# A nanobody against an Aeromonas LysR family regulator

The chemical problem at this site was to cover nonpolar groups without stranding the charges beside them. On the target, a LysR family transcriptional regulator from Aeromonas, a valine and a methionine shared a mostly helical surface with glutamates, a lysine and an arginine. Both the structures and the binding outcomes described here were computed, and none was measured.

Target sequence: MNIARLKNFTEIVKNNFNISATAEKLYTSQPTLSKQMKMLEEELGQALFTRKGKNLAGLTPMGEQVMELARGVVAQVEQIGQLSLGDQLATSGVLRIATTHTMARYKLCRRSLPNSPAATPR

Starting nanobody sequence: QVQLQESGGGLVQAGGSLRLSCAASGNIDIIFLMGWYRQAPGKERELVAGIRIGGRTKYADSVKGRFTISRDNAKNTVYLQMNSLKPEDTAVYYCAVSLGLPSYYDYGSLYWGQGTQVTVSS

Predicted complex (target, then binder):
Amino acid sequence: MNIARLKNFTEIVKNNFNISATAEKLYTSQPTLSKQMKMLEEELGQALFTRKGKNLAGLTPMGEQVMELARGVVAQVEQIGQLSLGDQLATSGVLRIATTHTMARYKLCRRSLPNSPAATPR
Amino acid sequence: QVQLQESGGGLVQAGGSLRLSCAASGNIDIIFLMGWYRQAPGKERELVAGIRIGGRTKYADSVKGRFTISRDNAKNTVYLQMNSLKPEDTAVYYCAVSLGLPSYYDYGSLYWGQGTQVTVSS
């Protein structure tokens, strides 16, 4: 499993499945990026993308699961890179906050809709 | 830490169209689920339409064929095109997003917009 291919996979999804635009952003060629995605799908034995005509249209169910996991892998790799920038006040507090809330809600029963979301006061 | 900015609501005559937009900003990487809910006076909030990061959509039966949800992953923005509007579509429309995909099962992770009024006159 190649971390660079997982990163490139996440970038395609973030750029609306536009391989040409993604390749430009990544300073590589469309044929190179397309080949990397084909190799990733072959390695996993399943398609990750859906198509509409010649173009990528979205993700398969496997592609969505891979996107969820790949996002986490890429985030951890980026965090490791940030340690080398001399940030002495490491961002461990931010990670603790996110982890705590996610774990607390992991096994909750389904609710149809919360009545009072706290996202925006008026 | 996610802020949602809704726009596009207003007053329209029956048979008309509106397009709602919701842009997400803040400390976000990837939004796996985006959607629109609505709440009419005296009624519970209901799902109108949802769209997953891979492009799959879900619609309430009452809006199928008239409403189209779409998303732009590069802008973290979700759109709701509402055609053939009826007076019964009158409600406050809320944008909602989920940053994780651990099943549509963890609705406690939803972030909510402030809502935008849609009024359809006969």

Numbering runs sequentially along each chain, without an antibody scheme. Each step mutated the parent sequence, meaning the best design up to that point, and was compared with it.

## CDR2 and its surroundings

Step 1 introduced I53W in CDR2, where the isoleucine had rested against the target's V13 and M67. The mutation yielded a binder predicted to be looser than the parent. The variant could not be placed reliably, so its contacts were unknown. Tryptophan is nonpolar but much bulkier, and it may have fitted poorly where a compact side chain had sat.

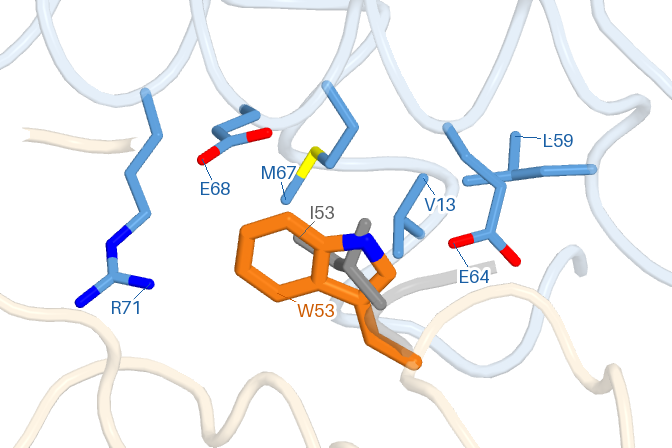
I53W is shown near the target's V13, L59, E64 and M67, with the old side chain gray, the new one orange and target residues blue. Throughout, dashed lines are the polar contacts of just the one model drawn; the description keeps to bonds found in a majority of the models.

Step 2 combined I53R, at the same contact with V13 and M67, with Y107F in CDR3, where the tyrosine had no consistent partner. After these mutations, the binder was predicted to hold on far more loosely, and its position was again uncertain. A long, charged side chain plausibly suited this nonpolar spot badly, although the two mutations were not separated.

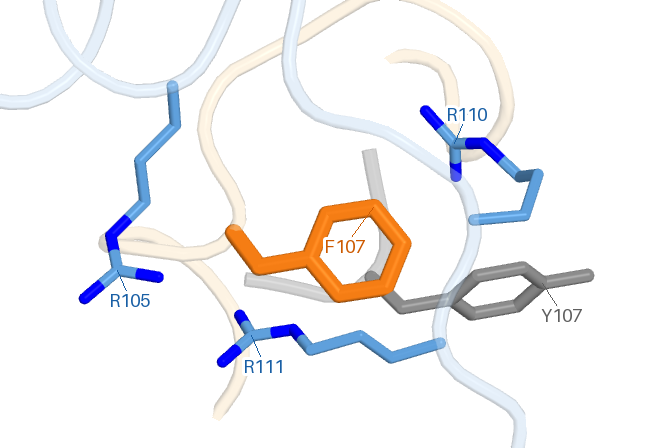
Y107F is shown with the variant laid onto the parent's pose, near the target's R105, R110 and R111.

Step 3 made G54Y, replacing a glycine whose backbone hydrogen-bonded to the backbone of the target's L59. Binding was expected to decrease sharply, and no dependable binding geometry emerged. Glycine allows close approach and unusual backbone angles, and tyrosine may have compromised either.

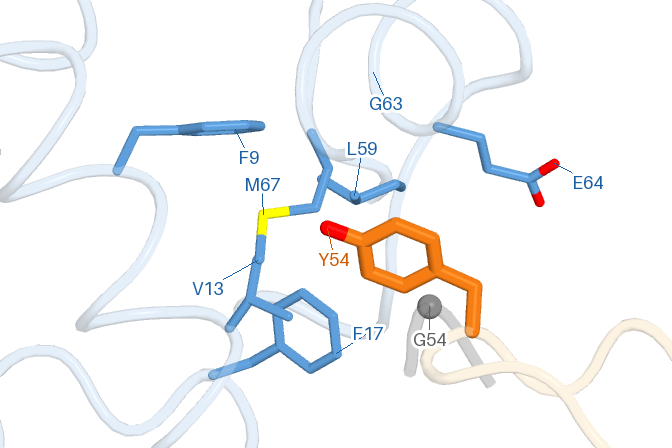
G54Y is shown among target residues including V13, F17, L59 and E64.

Step 4 paired R52N with L99F. The binder's R52 had lain against the target's E64 and formed a salt bridge with it, while L99, in CDR3, had only grazed the target's R71. The pair yielded a much looser binder in the prediction, with no trustworthy placement. Asparagine is short and neutral, so loss of the salt bridge was a likely cause, but the phenylalanine could also have contributed.

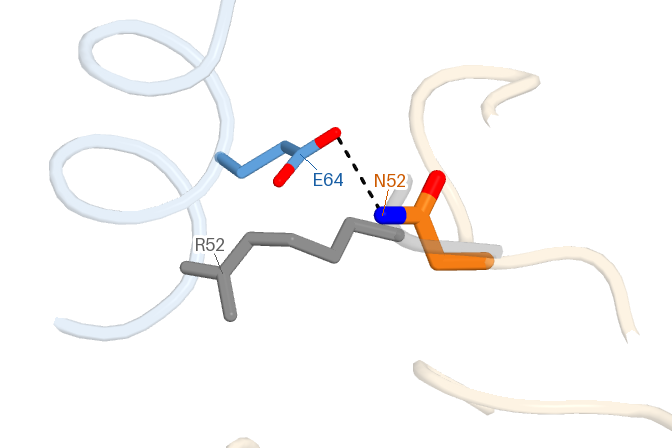
R52N is shown beside the target's E64.

## CDR1 and the outer positions of CDR3

Step 5 reversed a charge with D106R, at a CDR3 position that made no lasting contact with the target. Afterward, the binder was predicted to hold on about as tightly as the parent. The pose shifted and the binder's R56 gained contact with the target's P61, but the new arginine found no stable partner, which may explain why its charge mattered little.

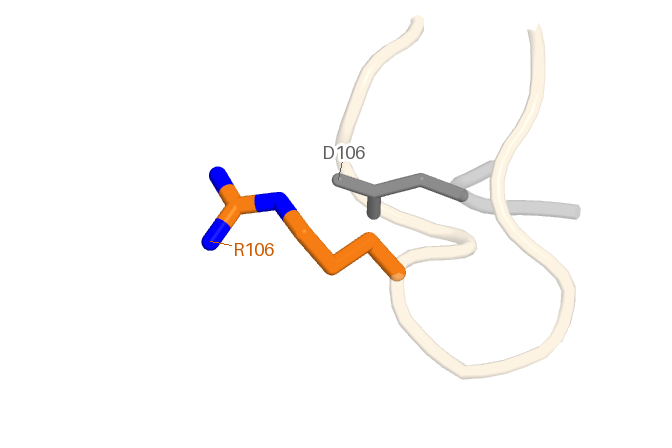
D106R is shown with the old binder laid onto the new pose and no target residue close enough to draw.

Step 6 brought together I30M and Y107M. In CDR1, I30 had touched the target's K14, M67 and R71, whereas Y107 had no regular contact. Binding was expected to stay level. The methionine at 30 met the same target residues, position 107 remained unengaged, and the binder's D29 came to rest against R71. Lysine and arginine have hydrocarbon stems beneath their charged tips, and methionine apparently covered these much as isoleucine had.

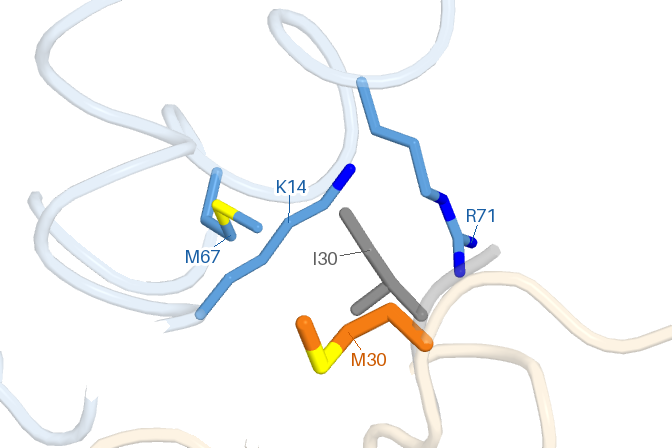
I30M is shown with the target's K14, M67 and R71.

Step 7 made S109A, at a CDR3 serine with no persistent target contact. This yielded a binder predicted to be equivalent to the parent. Alanine did not engage the target either, suggesting that the hydroxyl had contributed little.

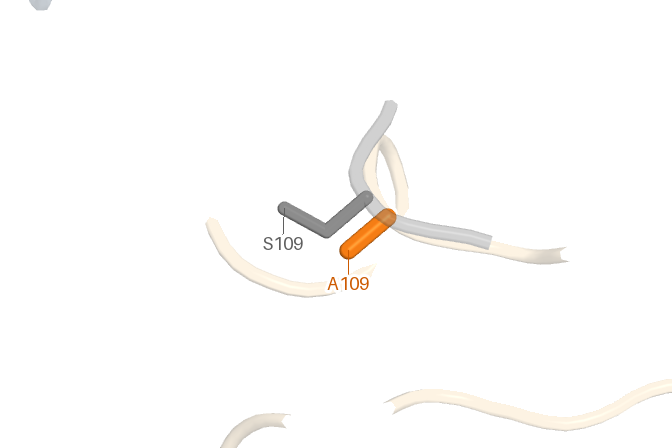
S109A is shown with no target residue close enough to draw.

Step 8 combined F32K with Y105W. The binder's F32, in CDR1, had lain across the target's M67, E68 and R71, while Y105 had no settled partner. After these mutations, the binder was predicted to hold on more loosely. In a shifted pose, the lysine formed a salt bridge with E68 but lacked the ring's other contacts, and the tryptophan made no regular contact. An ion pair competing with water probably could not replace broad aromatic packing, though Y105W may have shared the cost.

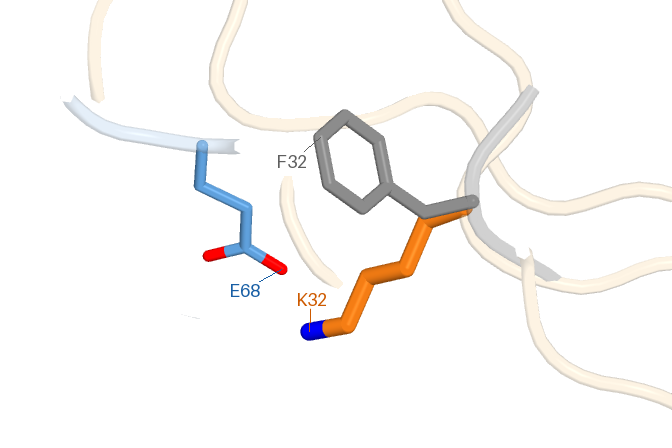
F32K is shown beside the target's E68, with the old binder laid onto the new pose.

Step 9 made I30F alone, changing the isoleucine that touched the target's K14, M67 and R71. Binding was expected to increase, and this variant became the parent sequence. The pose shifted, and the phenylalanine kept those contacts, reached the target's T10 and made a backbone hydrogen bond to R71. The broad ring probably covered surface that neither isoleucine nor methionine had reached.

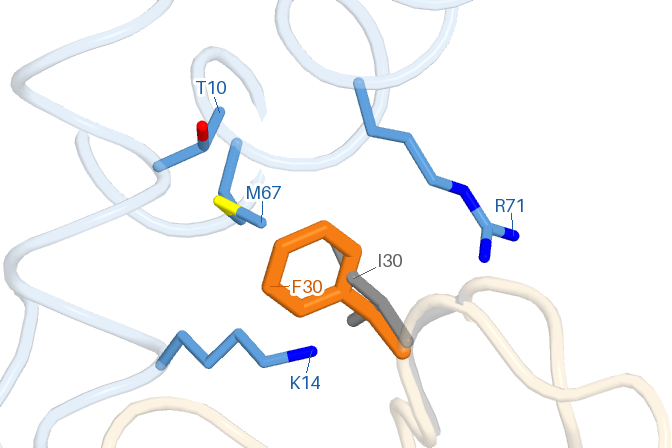
I30F is shown with the target's T10, K14, M67 and R71.

Step 10 introduced Y104F, removing the hydroxyl from a CDR3 tyrosine with no consistent target contact. The mutation yielded a binder predicted to be tighter, and it was carried forward alongside I30F. The phenylalanine had no consistent contact either, so the contacts did not explain the gain.

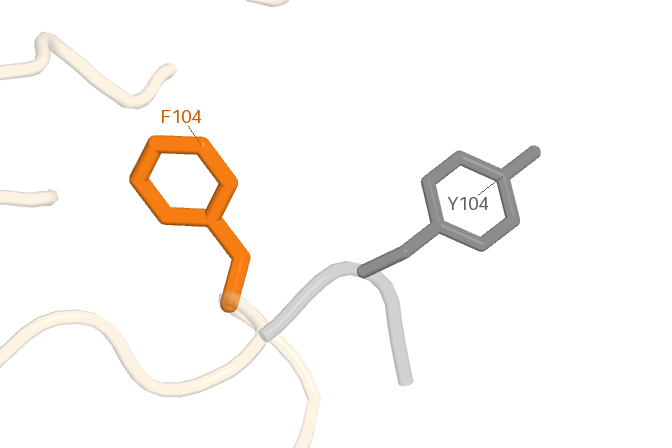
Y104F is shown with the old binder laid onto the new pose and no target residue close enough to draw.

## The CDR2 backbone

Step 11 made G54L, at the glycine that shared a backbone hydrogen bond with the target's L59. Afterward, the binder was predicted to hold on far more loosely than the parent, and it could not be positioned with confidence. With aromatic and aliphatic replacements faring alike, the likely difficulty was a lack of room for a side chain, or a backbone shape that needed glycine.

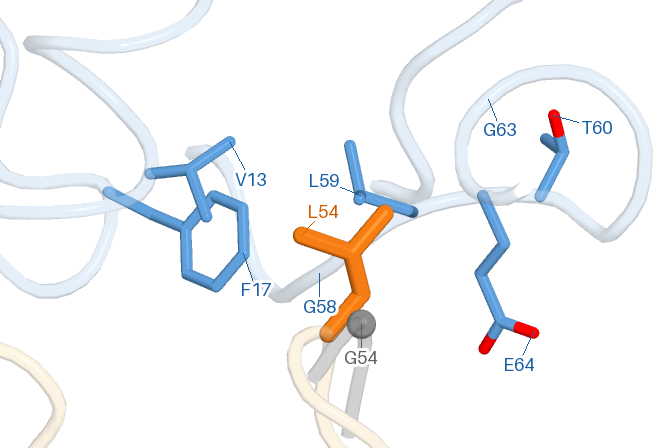
G54L is shown with the variant laid onto the parent's pose, near the target's V13, F17, G58, L59 and E64.

## CDR3 and the neighboring CDR1 loop

Step 12 combined L33I in CDR1 with P102S in CDR3, neither original residue having a lasting contact with the target. Binding was expected to increase, and both mutations entered the parent sequence. The new residues also stayed unengaged, but the binder's L101, already against the target's E68, now reached E64 and Q65 too. Replacing the adjacent proline may have let the loop settle closer, although neither mutation could be credited individually.

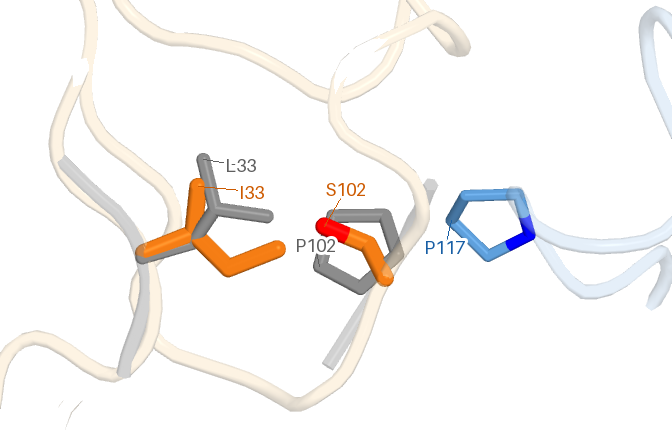
P102S and L33I are shown with the old binder laid onto the new pose, along with the target's P117.

Step 13 made S109N, at the serine that still had no regular partner. This yielded a binder predicted to match the parent. Asparagine found no partner either, and together with the alanine result this suggested a position tolerant of small side chains.

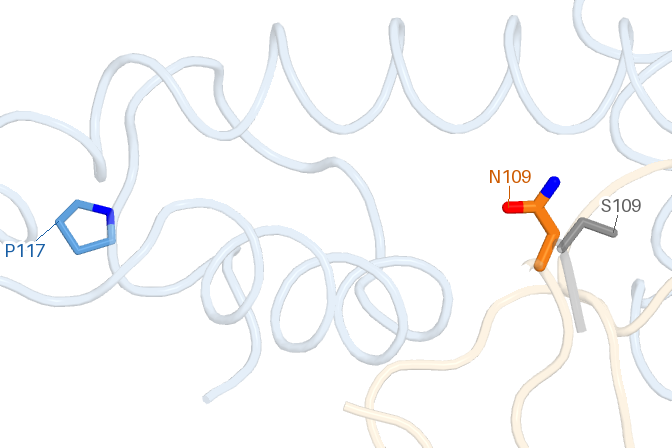
S109N is shown with the target's P117.

Step 14 paired L101G with S103I. The binder's L101 had rested against the target's E64, Q65 and E68, with a backbone hydrogen bond to E68, while S103 had no stable contact. After these mutations, the binder was predicted to hold on more loosely. The pose shifted, and glycine kept the hydrogen bond but lost the packing. The isoleucine gained no partner, and the binder's F30 regained a backbone hydrogen bond to R71 that the parent had lacked. Losing the leucine side chain was the likelier cause, though it was not tested alone.

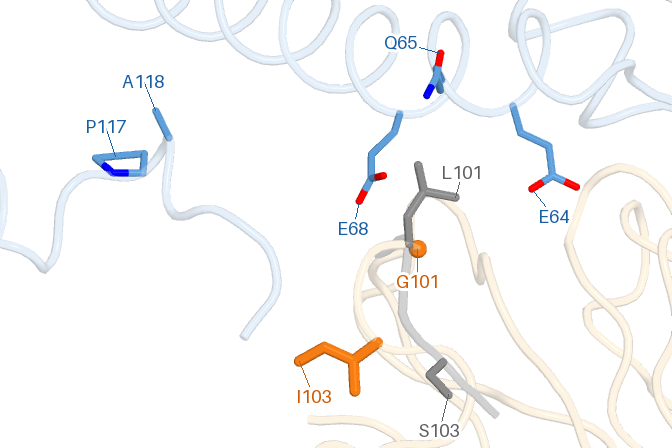
L101G and S103I are shown with the target's E64, Q65, E68, P117 and A118.

Step 15 combined the reversion F30I with S102T. The phenylalanine had covered the target's T10, K14, M67 and R71, whereas the serine had no persistent contact. Binding was expected to decrease. Isoleucine kept K14, M67 and R71 but no longer reached T10, and the threonine remained unengaged. This agreed with step 9 in pointing to the ring's wider coverage, although S102T could have played a part.

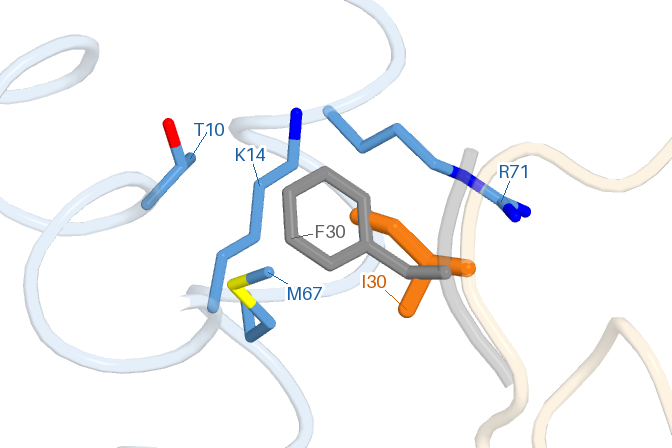
F30I is shown with the target's T10, K14, M67 and R71.

Step 16 placed a negative charge in CDR3 with S103D, where the serine had no regular target contact. The mutation yielded a binder predicted to be on a par with the parent, and it was not kept. The aspartate formed no lasting contact and presumably stayed exposed to water.

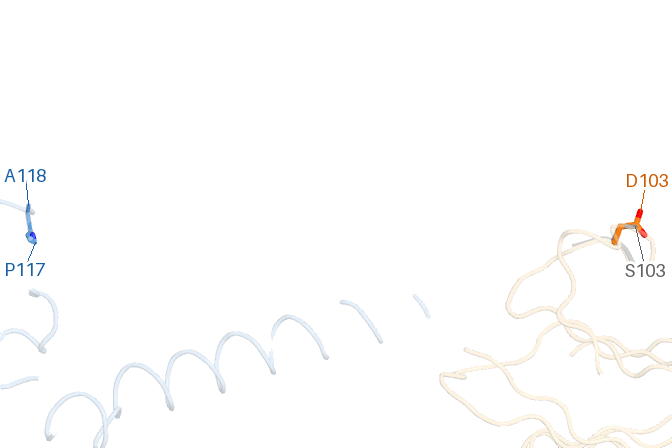
S103D is shown with the target's P117 and A118.

## What the target asked of a binder

The best design came from step 12 and carried I30F, L33I, P102S and Y104F. It was predicted to bind far better than the starting nanobody, with a confidently modelled interface.

Final sequence: QVQLQESGGGLVQAGGSLRLSCAASGNIDFIFIMGWYRQAPGKERELVAGIRIGGRTKYADSVKGRFTISRDNAKNTVYLQMNSLKPEDTAVYYCAVSLGLSSFYDYGSLYWGQGTQVTVSS

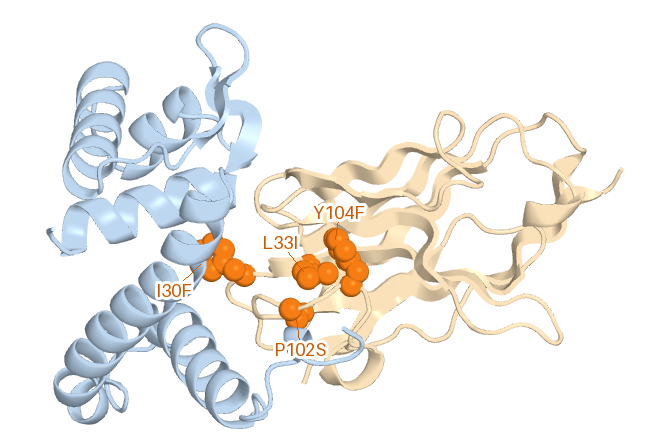
The final complex is shown with the target pale blue, the binder pale orange and the side chains that differ from the start as orange spheres.

The predictions favored nonpolar coverage of the target's helices. That meant phenylalanine at binder position 30 over T10, K14, M67 and R71, and a compact isoleucine at 53 against V13 and M67. With less direct evidence, it also meant phenylalanine at 32 across M67, E68 and R71, and leucine at 101 along E64, Q65 and E68.

Polar contacts accompanied this packing. The binder's R52 and R56 paired with the target's E64, and its D29 paired with R71, having started out with K14. Binder G54 hydrogen-bonded to the backbone of L59, while framework residues D72, N73 and A74, never mutated, hydrogen-bonded along the target's V13, K14 and N16.

The models argued against replacing G54 with a bulky residue or enlarging I53 to tryptophan. Paired mutations also cautioned against putting a charge at 32 or 53, removing the charge at 52, or stripping the side chain from 101. The swaps tried at 106 and 109, and aspartate at 103, made little difference. Yet the predictions favored F104 and the I33 and S102 pair without any steady contact of their own, so positions outside the contact surface were still worth testing.